Interviewer: The target is a ubiquitin-like domain-containing protein from Faustovirus.

Target sequence: MQIFTKGLYKGTFDVRGEVLWCDLIGAIIKRIPCATLDDIYVVYNGRCVDTDSRQTLTQIGLKDCATIDIFGRMRGSCVKCKTTDKK

Starting nanobody, numbered sequentially along the chain: QVQLVESGGGLVQPRGSLRLSCAASGFTVSSYDMSWYRQAPGKEREMVSTIFGSIGGTNYSDSVKGRFTISRDNAKNTVYLHMNSLKPEDTAVYYCNADDGKYSPWGQGTQVTVSS

Predicted complex (target, then binder):
């Protein structure tokens, strides 16, 4: 399936639906200079999806030509995520 | 020892095509994320495309999406970049690398020149 990214990394990934979400996010973070998993959050269809989820892309509900948004982490920026102030 | 040799560059007319090759030795290309980068004179090196060993599949930058195709031949331990619809702005030295330079040294690259 084709997955488009926006935000901190803009690109196209062509991957299998059986790929784990956390593994896709790991590949994306490598494309973002000076970023770690603690520095980003990811949104799909208005939902913040945990970067460490071990669900497959199809279990997350991604379809061919899906777009995901990669944001820099800010406390309280994702309404659907439970966020806490952390250092 | 880990080694990558880029080849297949040359002079091509606009809208032309080229296929670049990245022959690897000392490691198995399918076990690593193999990337093509390019560097034009006076510019910083930029990522063009990756074929993943980690998750499988591919990634392309927006500047080459739809025009370039990355592929891998595991039997020959070689990664290819098939470039179509070439533009003068694609003129650069092209490099391949494993794990974004963290595993393999940078080679000398192969020059691609698209005439105007």
């Amino acid at each position: 399936m084709q997955i488009f990214t926006k935000g901190l990394y803009k690109g196209t990934f062509d991957v299998r639906g059986e790929v784990l979400w956390c593994d896709l996010i790991g590949a994306i973070i490598k494309r973002i200079p000076c970023a770690t998993l603690d520095d980003i959050y990811v949104v799909y269809n208005g939902r913040c999806v945990d970067t460490d989820s071990r669900q497959t892309l199809t279990q997350i509900g991604l379809k061919d030509c899906a777009t995901i948004d990669i944001f820099g982490r800010m406390r309280g920026s994702c309404v659907k995520c439970k966020t806490t102030d952390k250092k | 020892q880990v080694q990558l040799v880029e080849s297949g560059g040359g002079l091509v007319q606009p809208r032309g095509s080229l296929r670049l090759s990245c022959a690897a030795s000392g490691f198995t290309v399918s076990s690593y994320d193999m990337s093509w980068y390019r560097q034009a004179p006076g510019k910083e090196r930029e990522m063009v495309s990756t074929i993943f060993g980690s998750i499988g599949g591919t990634n392309y930058s927006d500047s080459v999406k739809g025009r370039f195709t990355i592929s891998r031949d595991n039997a020959k331990n070689t990664v290819y970049l098939h470039m179509n619809s070439l533009k003068p702005e694609d003129t650069a030295v092209y490099y391949c690398n494993a794990d974004d330079g963290k595993y393999s040294p940078w080679g000398q690259g192969t020059q691609v020149t698209v005439s105007s």

Designer: All the structures here are computed, so every effect on binding is a prediction, not a measurement.

Interviewer: The first trial is N59F/D100T. What happens?

Designer: It is predicted to bind much more tightly and becomes the parent. In the binder's CDR2, Asn59 hydrogen-bonded to the target's Tyr9, Arg31 and Thr12 backbone. Phe59 instead lies along the target from Tyr9 through Phe13. In CDR3, Thr100 gives up Asp100's salt bridge to target Arg31, while binder Asp99 now meets target Lys30. This trial alone cannot apportion the gain between the mutations.

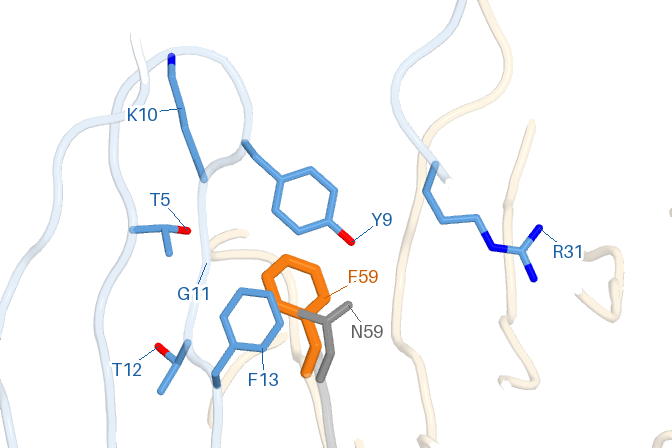
N59F beside target Tyr9 through Phe13 and Arg31, with the old side chain gray, the new one orange and target residues blue. Throughout, dashed lines are the polar contacts of just the one model drawn; a bond that most other predictions lack is treated as absent in the text.

Interviewer: What about I55V, in CDR2?

Designer: Predicted binding is much weaker, so Ile55 stays. It rests against the target's Val19, Asp23 and Leu24. Valine is a carbon shorter and may cover that patch less well, but the variant has no reliable pose to confirm this.

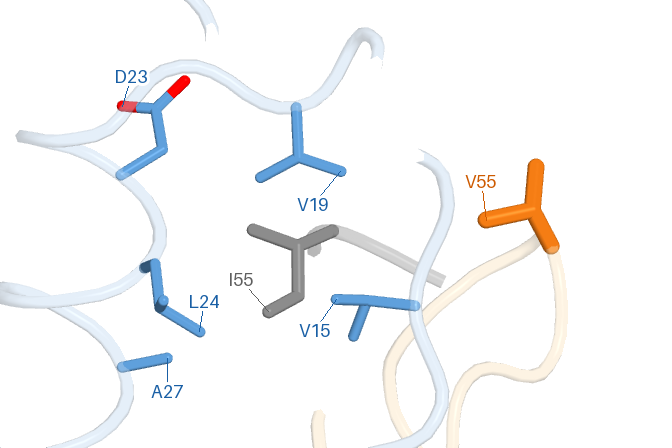
I55V laid onto the parent's pose, near target Val19, Asp23 and Leu24.

Interviewer: And G57A, in the same loop?

Designer: This is predicted to bind more tightly and is carried forward. Gly57 only grazed the target's Asp14 and Val15, whereas alanine packs against Phe13 and Val15, plausibly filling a small hydrophobic gap. Elsewhere, binder Asp62 and Asp99 gain salt bridges to target Lys10 and Arg31, respectively, and some contacts lapse, including binder Lys65's hydrogen bond to target Thr12.

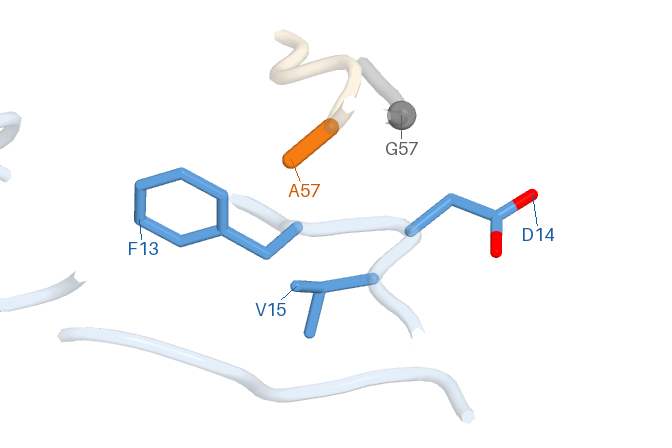
G57A with target Phe13, Asp14 and Val15.

Interviewer: How does F52Q fare?

Designer: The variant is predicted to bind far more weakly and is dropped. Phe52, in CDR2, sits against the target's Phe13, Ala27 and Arg31, where strand and helix come together. No dependable pose emerges with glutamine, whose flexible, polar side chain probably cannot replace the ring's broad packing surface.

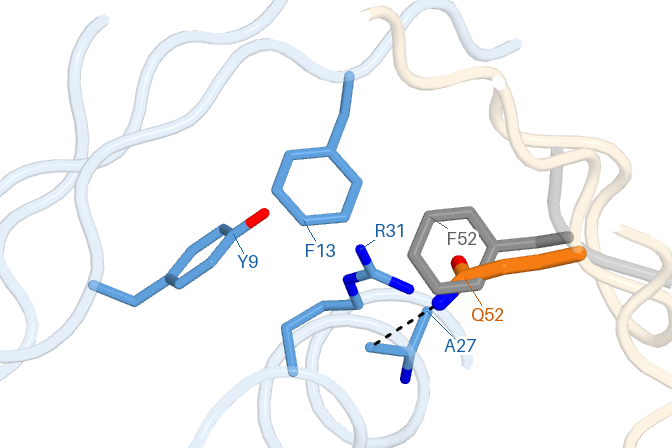
F52Q with target Tyr9, Phe13, Ala27 and Arg31.

Interviewer: What does restoring the aspartate with T100D do?

Designer: Predicted binding is essentially unchanged, and the parent keeps Thr100. Neither residue holds a steady contact with the target here, which suggests that D100T contributed little to the first gain.

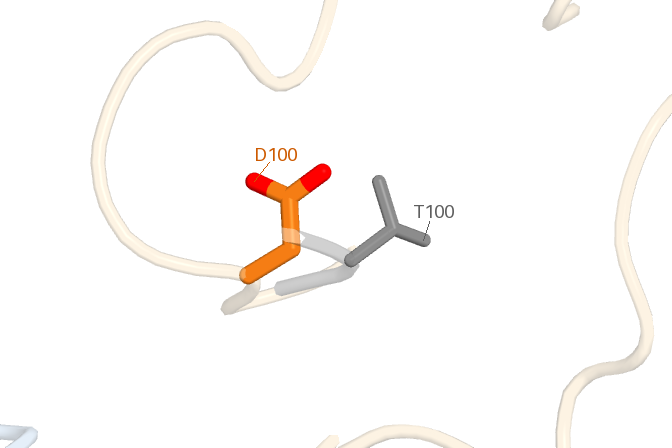
T100D, with no target residue close enough to draw.

Interviewer: And restoring the asparagine with F59N?

Designer: That is predicted to bind much more weakly, so Phe59 remains. The ring covered the target's Tyr9 through Phe13, and with asparagine the complex cannot be placed confidently. Together, the two reversions point to N59F as the source of the first gain. This stretch seems to reward aromatic packing over asparagine's hydrogen bonds.

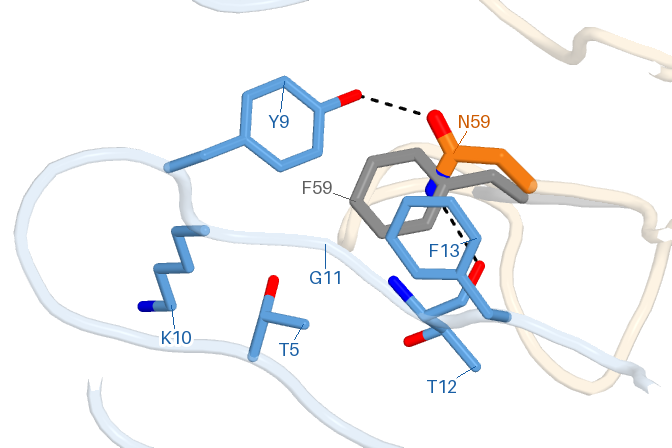
F59N beside target Tyr9 through Phe13.

Interviewer: What comes of K102R, in CDR3?

Designer: It leaves predicted binding about where it was and is not kept. Both side chains are positively charged, and neither engages the target steadily.

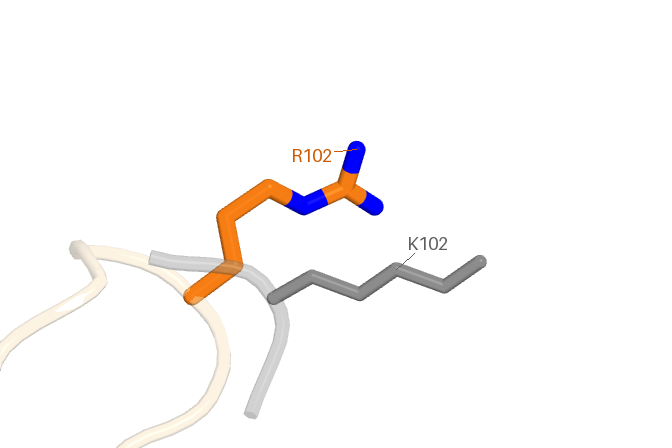
K102R, with no target residue within drawing range.

Interviewer: How about G56P?

Designer: The proline variant is predicted to bind more tightly and becomes the parent. Gly56 had no lasting contact, while Pro56 lays its ring against the target's Val19. That nonpolar contact probably helps, and proline may also stiffen CDR2 in a suitable shape.

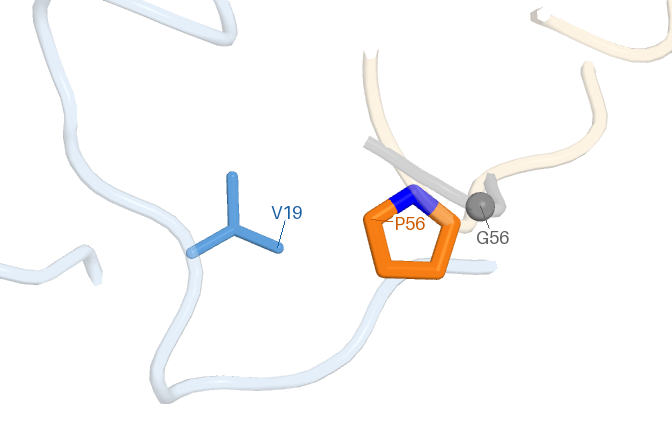
G56P with target Val19.

Interviewer: What is the effect of T50W, at the base of CDR2?

Designer: Predicted binding becomes far weaker, and Thr50 is retained. Threonine only brushed the target's Tyr9 and Arg31. Tryptophan packs against Arg31, and binder Pro56 reaches target Arg16, but binder Tyr37 loses its hydrogen bond to Arg31. The binder's Ala57 and Phe59 also come away from target Phe13 and Lys10, respectively. The large ring appears to push the partners out of their fit.

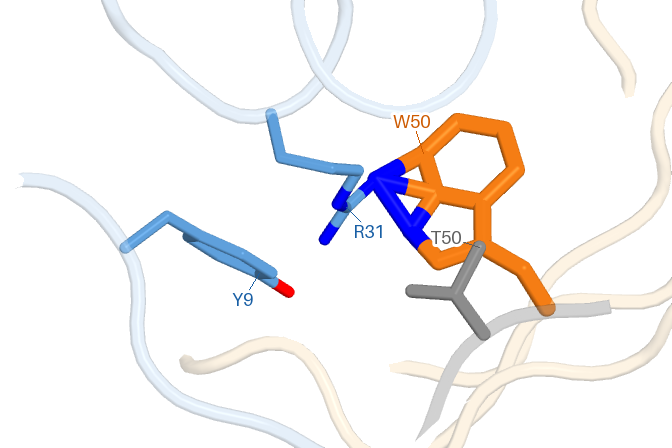
T50W with target Tyr9 and Arg31.

Interviewer: What does I55V do on this parent?

Designer: This time predicted binding hardly moves, and the parent stands. Ile55 packs against the target's Val19, Asp23, Leu24 and Ala27, while valine merely skims Asp23 and Ala27. The same mutation was costly before Ala57 and Pro56 arrived, so their added packing may make the loop less dependent on isoleucine.

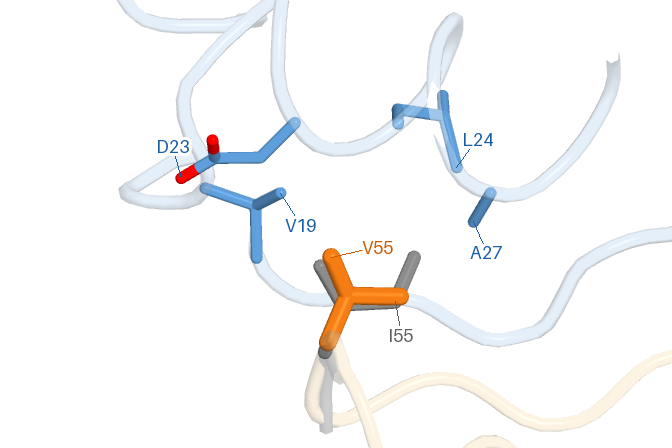
I55V with target Val19, Asp23, Leu24 and Ala27.

Interviewer: And the combination I55V/T100D?

Designer: The pair is predicted to bind about as tightly as the parent and is not adopted. Val55 retains the contact with target Val19 but loses the rest of isoleucine's patch. Position 100 stays clear of the target with either residue, and binder Asp99 gains packing against target Arg31. The loop again seems to tolerate valine.

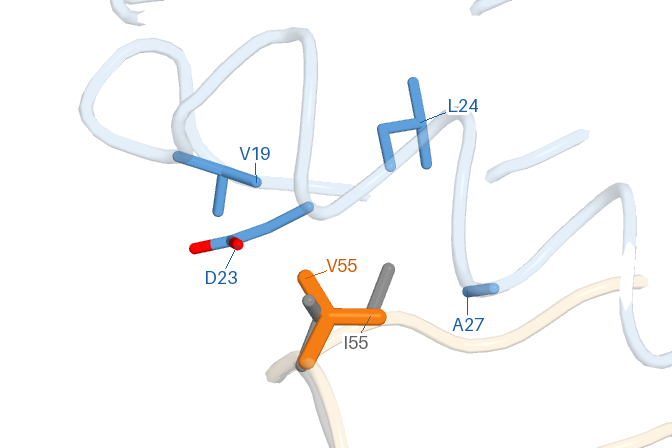
I55V, from the double mutant, with target Val19, Asp23, Leu24 and Ala27.

Interviewer: How does S35Y, in CDR1, turn out?

Designer: It is predicted to bind far more weakly, so Ser35 stays. Serine hydrogen-bonds to the target's Arg31, and tyrosine packs against it instead. Meanwhile, binder Phe52 loses Arg31, binder Ala57 loses target Phe13, and binder Asp62 loses its salt bridge to target Lys10. As at position 50, a bulky ring beside this arginine seems to disturb contacts well beyond it.

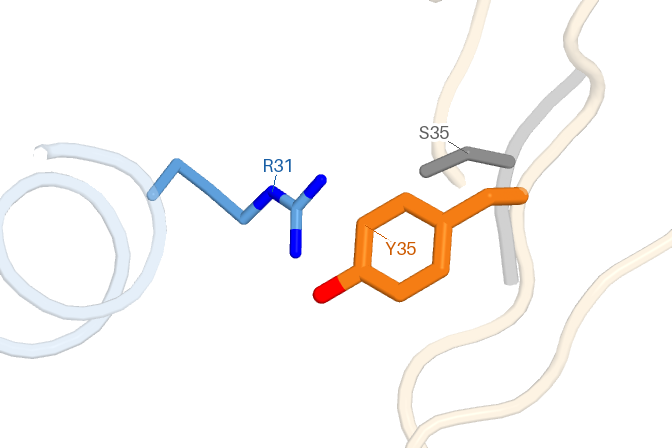
S35Y with target Arg31.

Interviewer: What about D33V, also in CDR1?

Designer: Much weaker binding is predicted, and the mutation is discarded. Asp33 lies against the target's Arg31, and in the starting design it formed a salt bridge with target Lys30. Valine yields no trustworthy pose. Removing a negative charge beside these basic residues is a likely cause, though valine's branched shape could also matter.

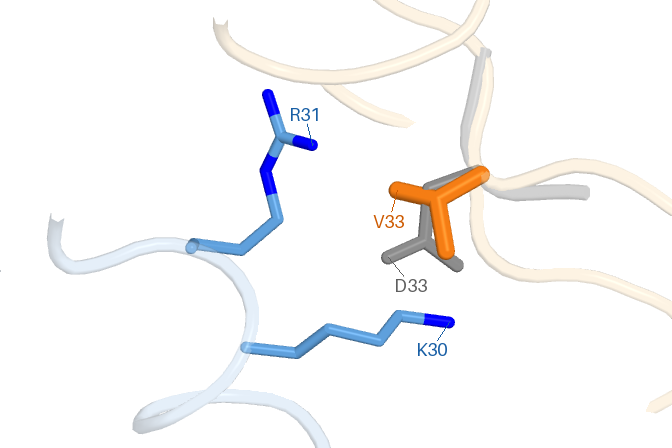
D33V laid onto the parent's pose, near target Lys30 and Arg31.

Interviewer: What happens with S54I/F59T?

Designer: Together they are predicted to bind much more weakly, and neither is kept. In CDR2, Ser54 lightly touched the target's Ala27, and Phe59 covered Tyr9 through Phe13. The variant has no convincing pose. Losing the ring would fit the F59N result, but Ile54 might also crowd the helix, and the effects cannot be separated.

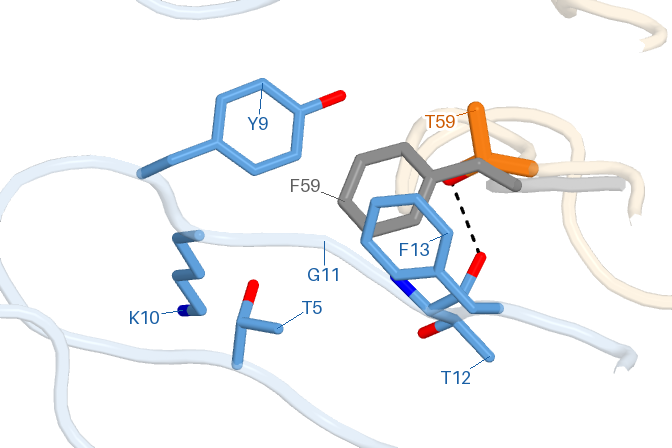
F59T, from the double mutant, beside target Tyr9 through Phe13.

Interviewer: And I55H?

Designer: With histidine, predicted binding is far weaker, so Ile55 is retained. Its contacts with the target's Val19, Asp23, Leu24 and Ala27 give way to an uncertain pose. Since this parent tolerates valine, the patch probably prefers an aliphatic side chain to a flat, more polar ring.

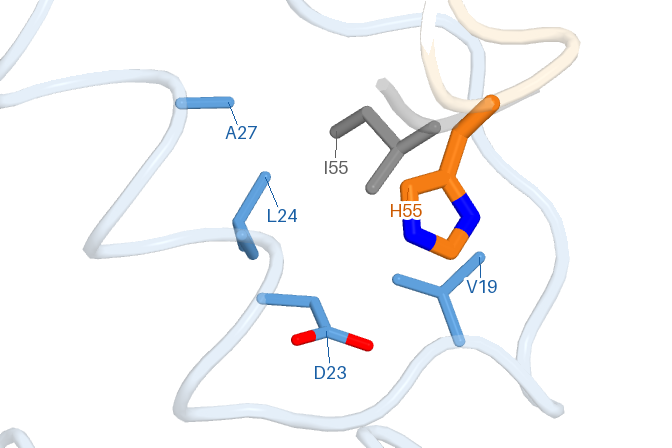
I55H laid onto the parent's pose, near target Val19, Asp23, Leu24 and Ala27.

Interviewer: How does T100D alone fare on this parent?

Designer: There is no appreciable change in predicted binding, and Thr100 stays. Here Asp100 does form a salt bridge with the target's Arg31, where threonine had no steady contact. It brings no evident benefit, perhaps because binder Asp99 already pairs with that arginine in the parent.

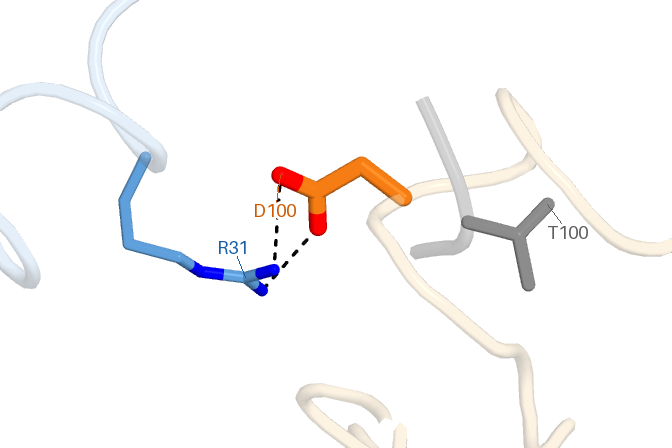
T100D near target Arg31, with the old binder laid onto the new pose.

Interviewer: And K102R on this parent?

Designer: Predicted binding is again about level, so Lys102 remains. Neither lysine nor arginine makes a persistent contact with the target.

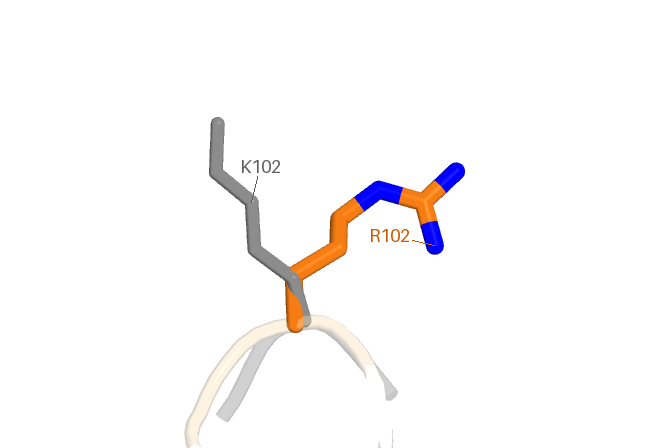
K102R, with no target residue near enough to show.

Interviewer: Which design is best overall?

Designer: The one carrying G56P/G57A/N59F/D100T. It is predicted to bind much more tightly than the starting nanobody, and its interface is modeled with confidence.

Final sequence: QVQLVESGGGLVQPRGSLRLSCAASGFTVSSYDMSWYRQAPGKEREMVSTIFGSIPATFYSDSVKGRFTISRDNAKNTVYLHMNSLKPEDTAVYYCNADTGKYSPWGQGTQVTVSS

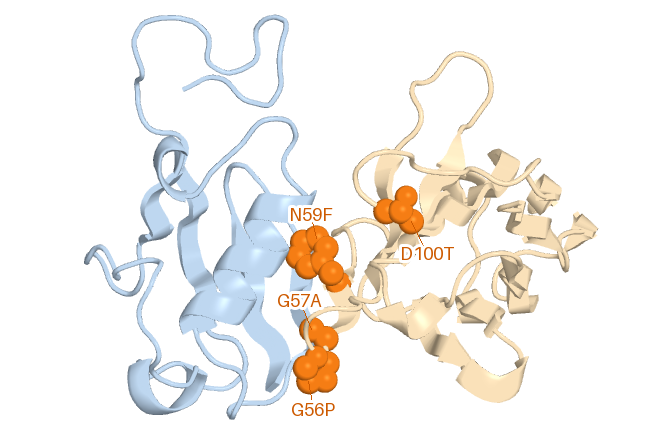
The whole final complex, with the target pale blue, the binder pale orange and side chains that differ from the start as orange spheres.

Interviewer: What does this target want from a binder?

Designer: The predictions favor close nonpolar packing from CDR2. That means aromatic rings at binder positions 52 and 59, around the target's Tyr9 and Phe13, alanine at 57 against target Phe13 and Val15, and proline at 56 against target Val19. Position 55 suits an aliphatic residue, with isoleucine safer than valine. Alongside these, binder Thr58 and Tyr60 make backbone hydrogen bonds to target Asp14 and Thr12, respectively.

Around the target's Arg31, the models favor small polar or acidic residues: the binder's Asp33, Ser35 and Thr50. Binder Tyr37 and Asp99 also engage that arginine, and binder Asp62 pairs with target Lys10, though none of these is tested by mutation. The swaps tried at binder positions 100 and 102 matter little. The predictions argue against bulky rings at 35 or 50, valine at 33, histidine at 55, and polar replacements for the phenylalanines at 52 and 59.